# Editing a minibinder against the copper chaperone PCu(A)C

The target is the copper chaperone PCu(A)C from Rubrivivax, possibly a single domain of it.

Target sequence: MTTLKTLAATAALVMVTAASAAEPPVVRLVDGWARSSGPAETATEAYVAITADEPLRLVGARSPWAAEVQVAAPGGVLRLAAGRTTRLQPGGAALRLVGLRWQVRDGDVIPVSLVFEDAGGRRFVRHFGAVGRSPDRGLTGPTARLSAGSVPSR

Starting binder: SSEMERALQKKGLEQLFERADYVIEQNPSVEDELEEKIFEILDRHEKGEISFEQMMKQLSKLVYKFQQ

All structures and binding outcomes here are computer predictions, not measurements.

## Step 1: D21F+Q58Y

Neither binder residue, D21 in helix 1 or Q58 in helix 3, touches the target consistently. With aromatics at both, predicted binding is greatly reduced. The variant has no reliable placement on the target, and the contacts do not explain why.

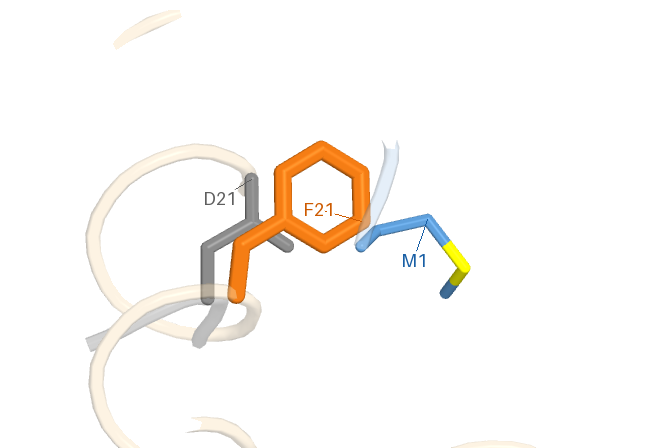
D21F near target M1, overlaid on the earlier pose, with the old side chain gray, the new one orange and target residues blue. The close-ups each come from a single predicted structure, whose polar contacts are dashed; the discussion ignores those that don't recur across predictions.

## Step 2: Y22F

Binder Y22, in helix 1, rests against target R126 and H127 and hydrogen-bonds to R126. The variant is predicted to bind far more weakly, and its position becomes uncertain. Phenylalanine lacks only the hydroxyl, so that group probably helps anchor the starting design.

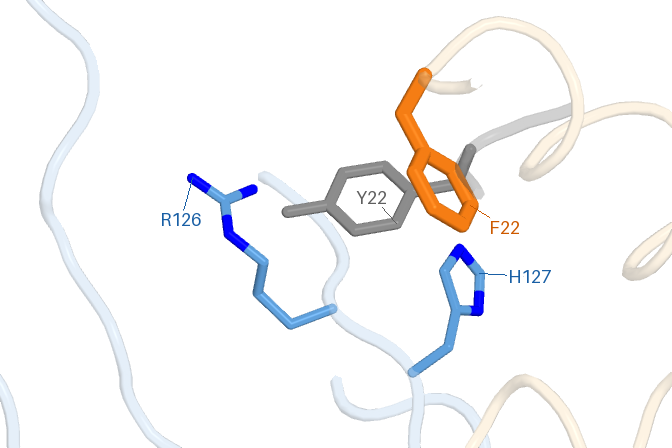
Y22F beside target R126 and H127, overlaid on the earlier pose.

## Step 3: L16I

In helix 1, binder L16 lies against target P111. Isoleucine sharply reduces predicted binding, leaving no convincing pose. It is similarly hydrophobic but branches nearer the backbone, which may disturb the fit in this particular design.

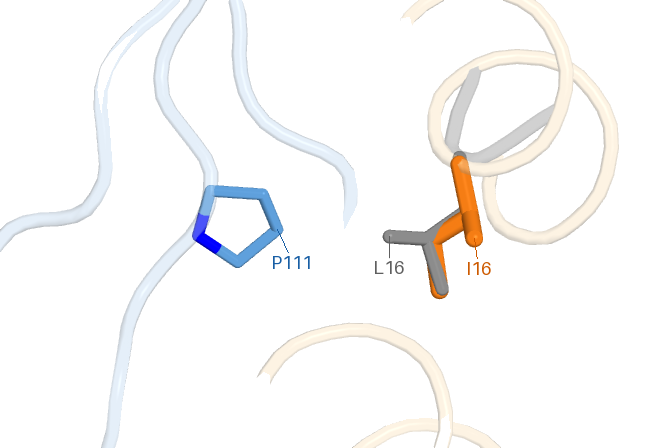
L16I beside target P111, overlaid on the earlier pose.

## Step 4: D43E

Binder D43 sits in helix 2, without lasting target contact. Lengthening it by one methylene greatly reduces predicted binding. Glutamate makes no lasting contact either, so the interface offers no explanation.

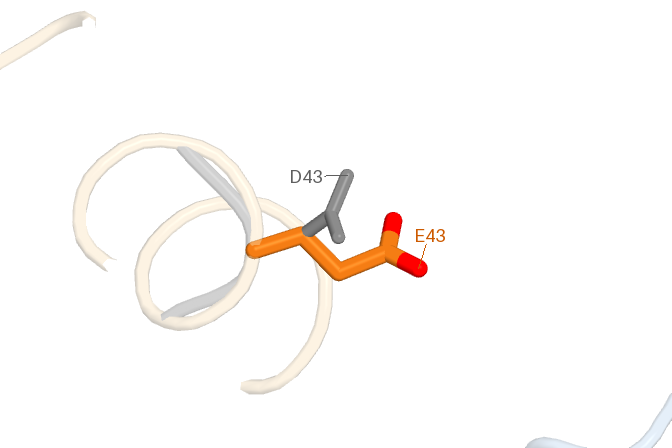
D43E, with the old binder overlaid on the new pose and no target residue close enough to draw.

## Step 5: R19K+D21N

Binder R19, in helix 1, leans on target H127, while D21 has no regular partner. This pair is predicted to bind much more weakly, and no dependable pose emerges. Both edits are chemically mild, and their effects cannot be separated.

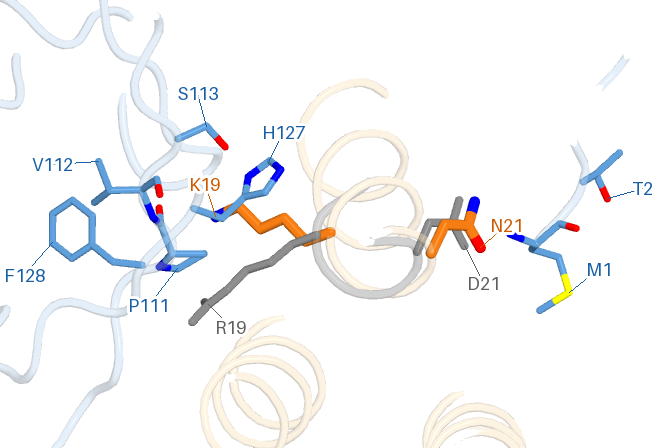
R19K+D21N overlaid on the earlier pose, near target residues including P111, H127 and F128.

## Step 6: Q15W+K57I

Binder Q15, in helix 1, touches target P64. Binder K57, in helix 3, lies against target W65 and forms a salt bridge with D108, close to the like-charged R105. Predicted binding falls steeply, with no trustworthy placement. Added bulk or the missing salt bridge could be responsible. The starting design is still the running best.

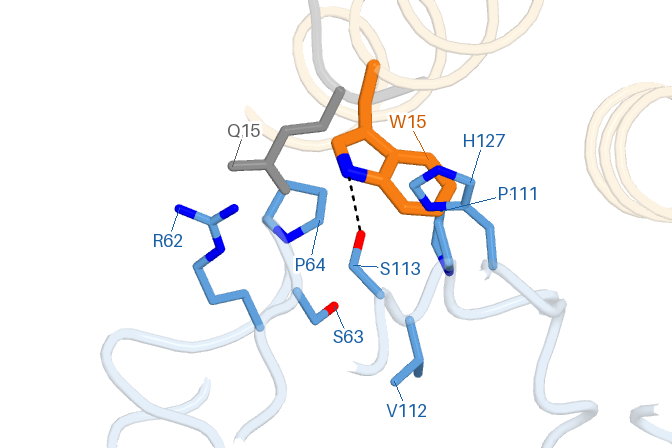
Q15W among target residues including R62, P64 and P111.

## Step 7: R19M

Binder R19 contacts target H127 in the starting design. With methionine, predicted binding is greatly improved, and this variant becomes the running best. M19 keeps H127 and adds target P111. A flexible, uncharged chain probably suits these ring surfaces better than a charged group that is costly to remove from water.

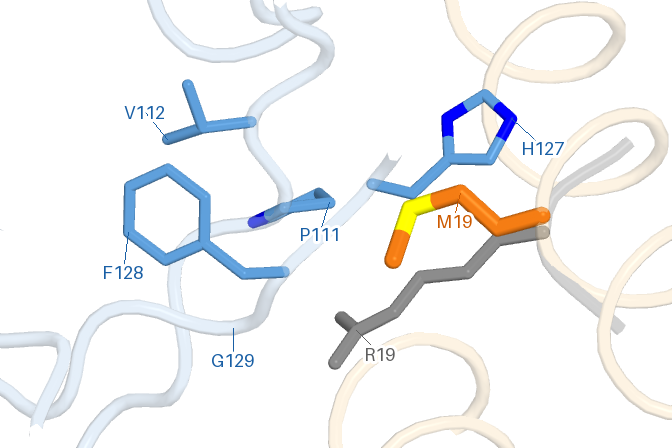
R19M with target P111, V112, H127, F128 and G129.

## Step 8: D21I+Y22L

Binder D21 has no steady partner, whereas Y22 meets target R126 and H127. The variant is predicted to bind more weakly than the running best.

I21 reaches target L4, and binder F39 and K57 gain contacts. However, L22 keeps only H127, binder M56 leaves target W65, and binder Q67 loses its hydrogen bond to the H127 backbone. Losing R126 may matter, though neither edit is isolated.

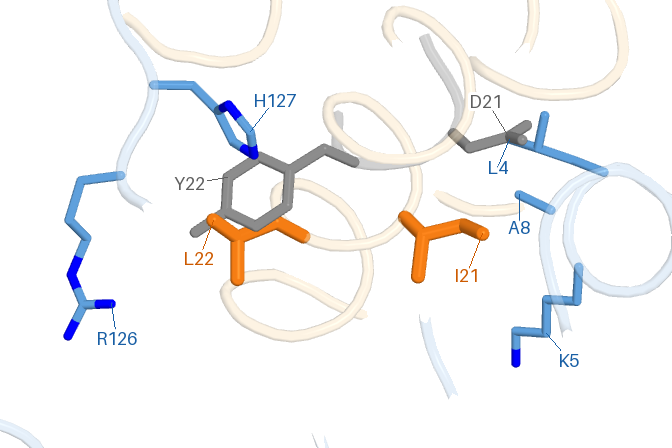
D21I+Y22L with target L4, K5, A8, R126 and H127.

## Step 9: M19N

Binder M19 spans target P111 and H127. Asparagine brings a large drop in predicted binding, and the pose becomes unreliable. A short polar amide probably cannot replace methionine's nonpolar reach.

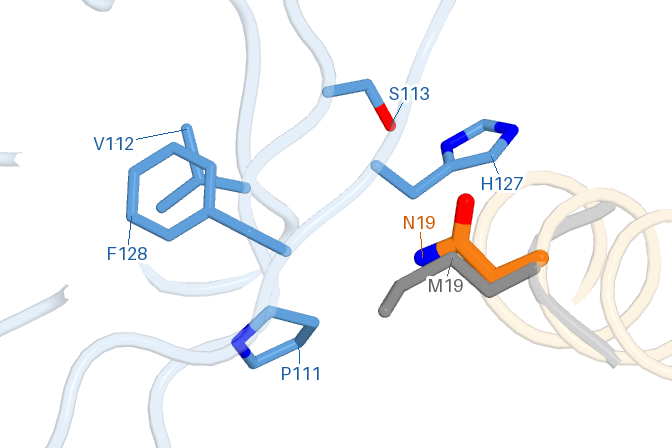
M19N overlaid on the earlier pose, near target residues including P111 and H127.

## Step 10: Y22K

Binder Y22 lies along target R126 and H127, hydrogen-bonding to the arginine. Predicted binding is greatly reduced with lysine. K22 holds no stable contact, and binder Q67 loses its bond to the H127 backbone. Lysine offers no ring and may be repelled by R126.

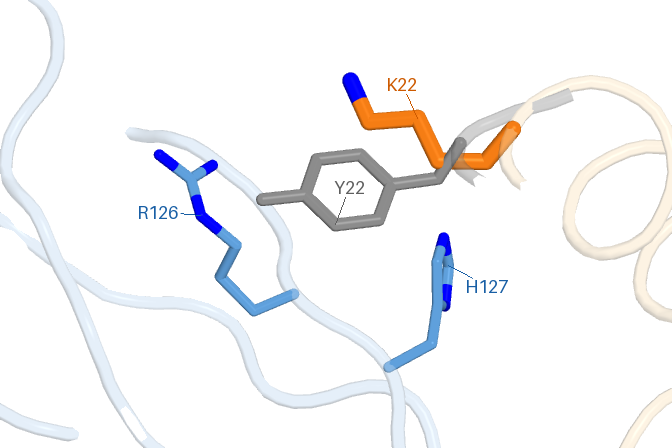
Y22K beside target R126 and H127.

## Step 11: G12L+M19W

In helix 1, binder G12 only grazes target P64, while M19 covers P111 and H127. This variant is predicted to bind more tightly and becomes the running best.

The pose shifts, and binder Q15 loses contact with target R62. L12 now nestles against the target's loop residues P64, R101 and W102, while W19 spreads over V109, P111, H127, F128 and G129. Both edits plausibly bury more nonpolar surface, but their shares of the gain are unknown.

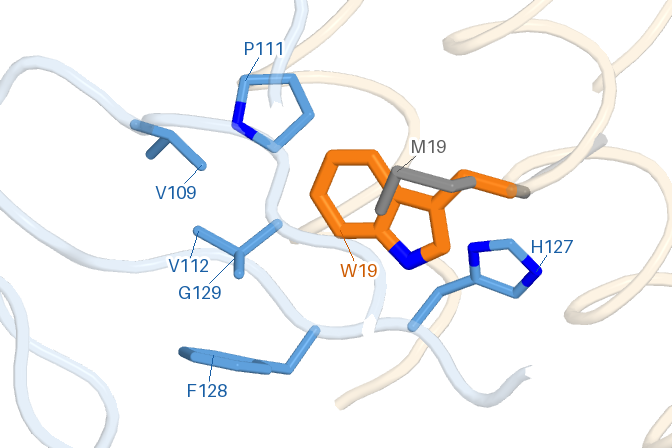
M19W with target V109, P111, V112, H127, F128 and G129.

## Step 12: M56L+Y64N

In helix 3, binder M56 touches target P64, W65 and W102, and Y64 covers V109, G129 and V131. Predicted binding is essentially unchanged, so the edits are not kept. L56 gives up P64, N64 retains only V109, and binder W19 loses V109. The lost contacts appear dispensable here.

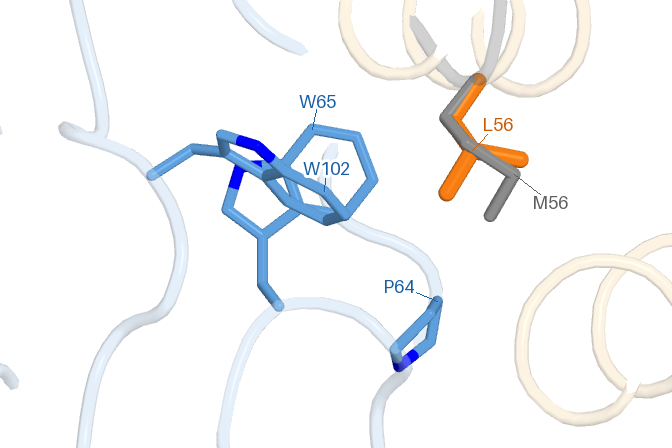
M56L near target P64, W65 and W102, with the old binder overlaid on the new pose.

## Step 13: E53W

Binder E53, in helix 3, rests on target W102. Tryptophan leaves predicted binding about level and is not adopted. W53 touches the same residue, while binder K57 no longer presses against target D108 or sits near R105. The larger ring finds no new partner, which may explain the lack of gain.

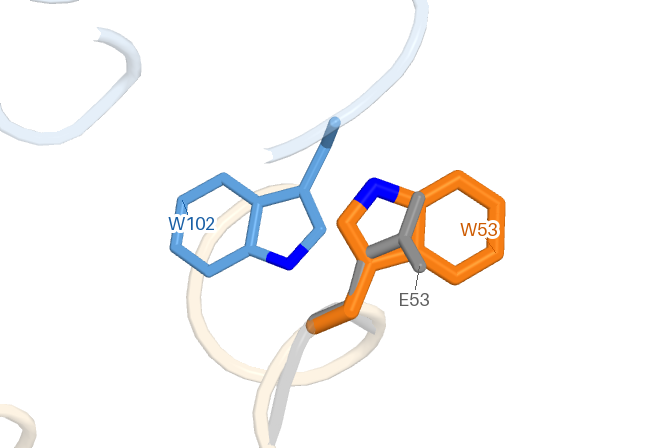
E53W beside target W102.

## Step 14: L12I

Binder L12 sits against target P64, R101 and W102. The variant is predicted to bind about as well, and leucine stays. I12 meets the same residues, suggesting that this site tolerates either branching pattern.

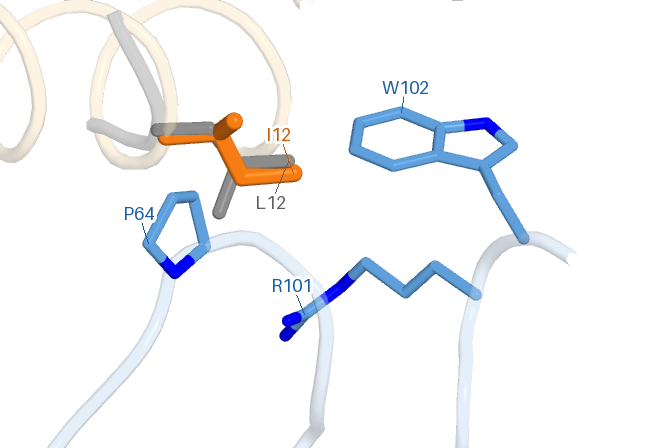
L12I with target P64, R101 and W102.

## Step 15: W19L

Binder W19 covers target V109, P111 and H127 through G129. With leucine, predicted binding is reduced. L19 reaches only H127, and binder S60 trades packing against target V109 for a hydrogen bond to its backbone. This single edit suggests that breadth matters at position 19, beyond hydrophobicity alone.

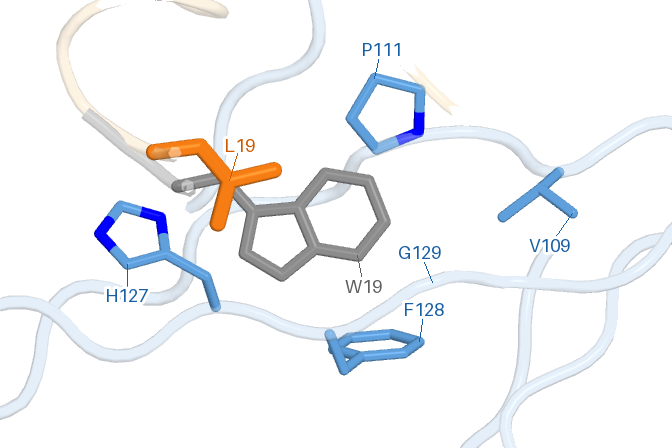
W19L with target V109, P111, H127, F128 and G129.

## Step 16: K57I+S60N

Binder K57 touches target W65 and pairs with D108 near R105. S60, also in helix 3, contacts target V109 and P111. Predicted binding holds about steady, and the running best stands.

I57 keeps only W65, while N60 adds W65 and a hydrogen bond to the V109 backbone. Binder E53 gains a salt bridge to target R105, but W19 loses target V109 and M56 loses target W102. Gains and losses may cancel.

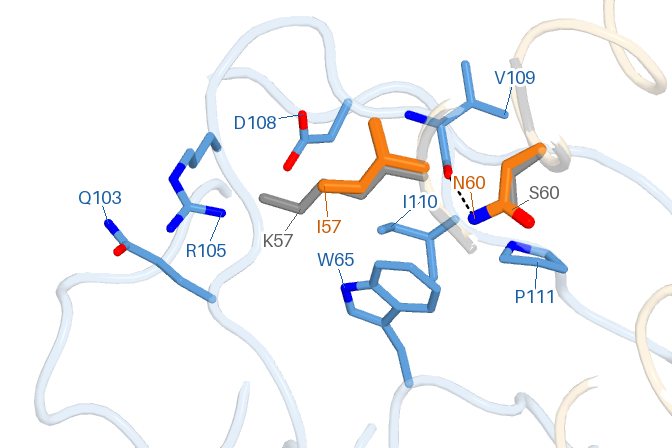
K57I+S60N among target residues including W65, R105, D108 and V109.

## Step 17: L12M+W19E

Binder L12 contacts target P64, R101 and W102, and W19 lies across the strands around target P111 and H127. The variant is predicted to bind more weakly.

M12 preserves leucine's contacts and binder L8 gains target R101. E19 retains only H127, and binder Q67 loses its bond to that residue's backbone. Replacing a broad ring with a carboxylate is the likelier cause.

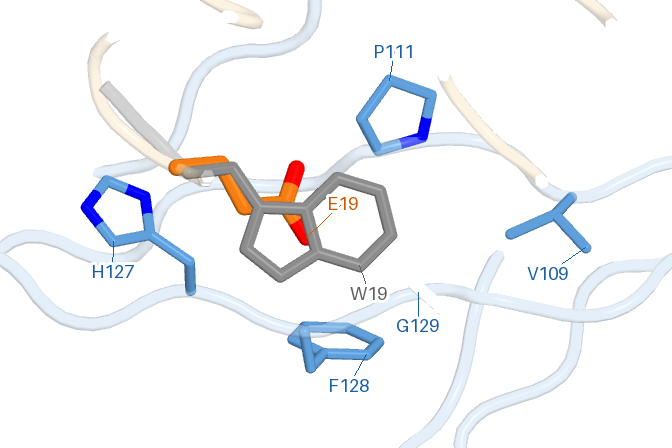
W19E with target V109, P111, H127, F128 and G129.

## Step 18: L12M+L16I

Binder L12 lies against target P64, R101 and W102, while L16 now only brushes P111. Predicted binding is about the same, and neither edit is carried forward.

M12 keeps the loop contacts, I16 settles against P111, binder L8 gains target R101, and W19 loses target V109. L16I was very costly in step 3, so its effect seems to depend on the surrounding design.

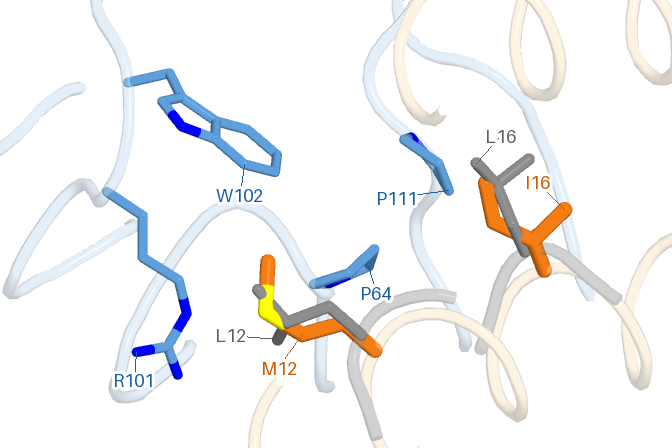
L12M+L16I with target P64, R101, W102 and P111.

## Step 19: E18I

Binder E18, in helix 1, forms a salt bridge with target R62. Isoleucine makes little difference to predicted binding and is not retained. I18 touches target V14 instead, and binder W19 loses target V109. The salt bridge appears replaceable.

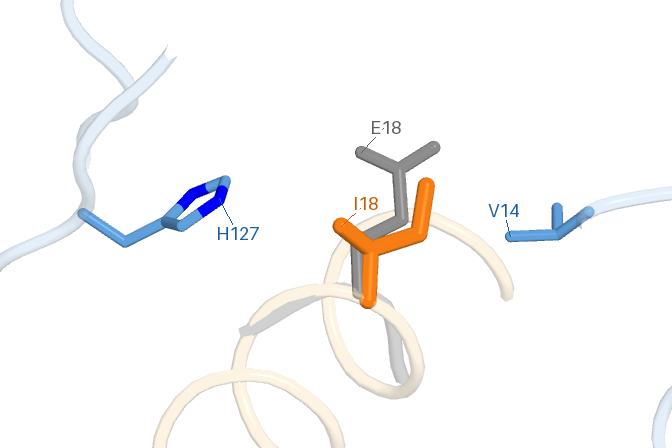
E18I near target V14 and H127, with the old binder overlaid on the new pose.

## The final design and what the target wants

The overall best comes from step 11 and differs from the start by G12L+R19W. It has a confidently modelled interface and is predicted to bind far more tightly than the starting design.

Final binder: SSEMERALQKKLLEQLFEWADYVIEQNPSVEDELEEKIFEILDRHEKGEISFEQMMKQLSKLVYKFQQ

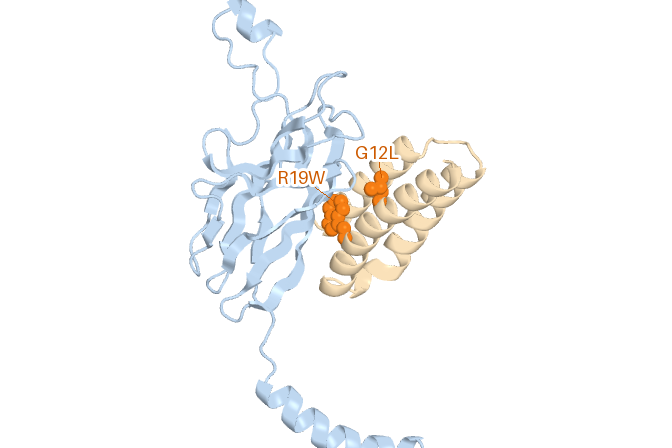
The final complex, with the target pale blue, the binder pale orange and the side chains that differ from the start as orange spheres.

The predictions favor nonpolar coverage from binder helix 1. Position 19 does best with a large side chain, tryptophan, spanning target V109, P111 and H127 through G129. Position 12 accepts leucine, isoleucine or apparently methionine against target P64, R101 and W102. Tyrosine is favored at position 22, beside target R126 and H127. Every variant replacing it fares worse, although the final model shows packing there without the original hydrogen bond.

Binder helix 3 completes the interface: F52, E53, M56 and K57 meet the patch around target W65 and W102, S60, K61 and Y64 meet V109, and Q67 bonds to the H127 backbone. The edits tried on this helix after step 11 are tolerated without predicted gain, as is losing either the K57 or the E18 salt bridge.

The predictions argue against smaller, polar or charged side chains at binder position 19 and against replacing Y22. They also caution against assuming that conservative or distant edits are harmless, since L16I and D43E each sharply reduce the starting design's predicted binding.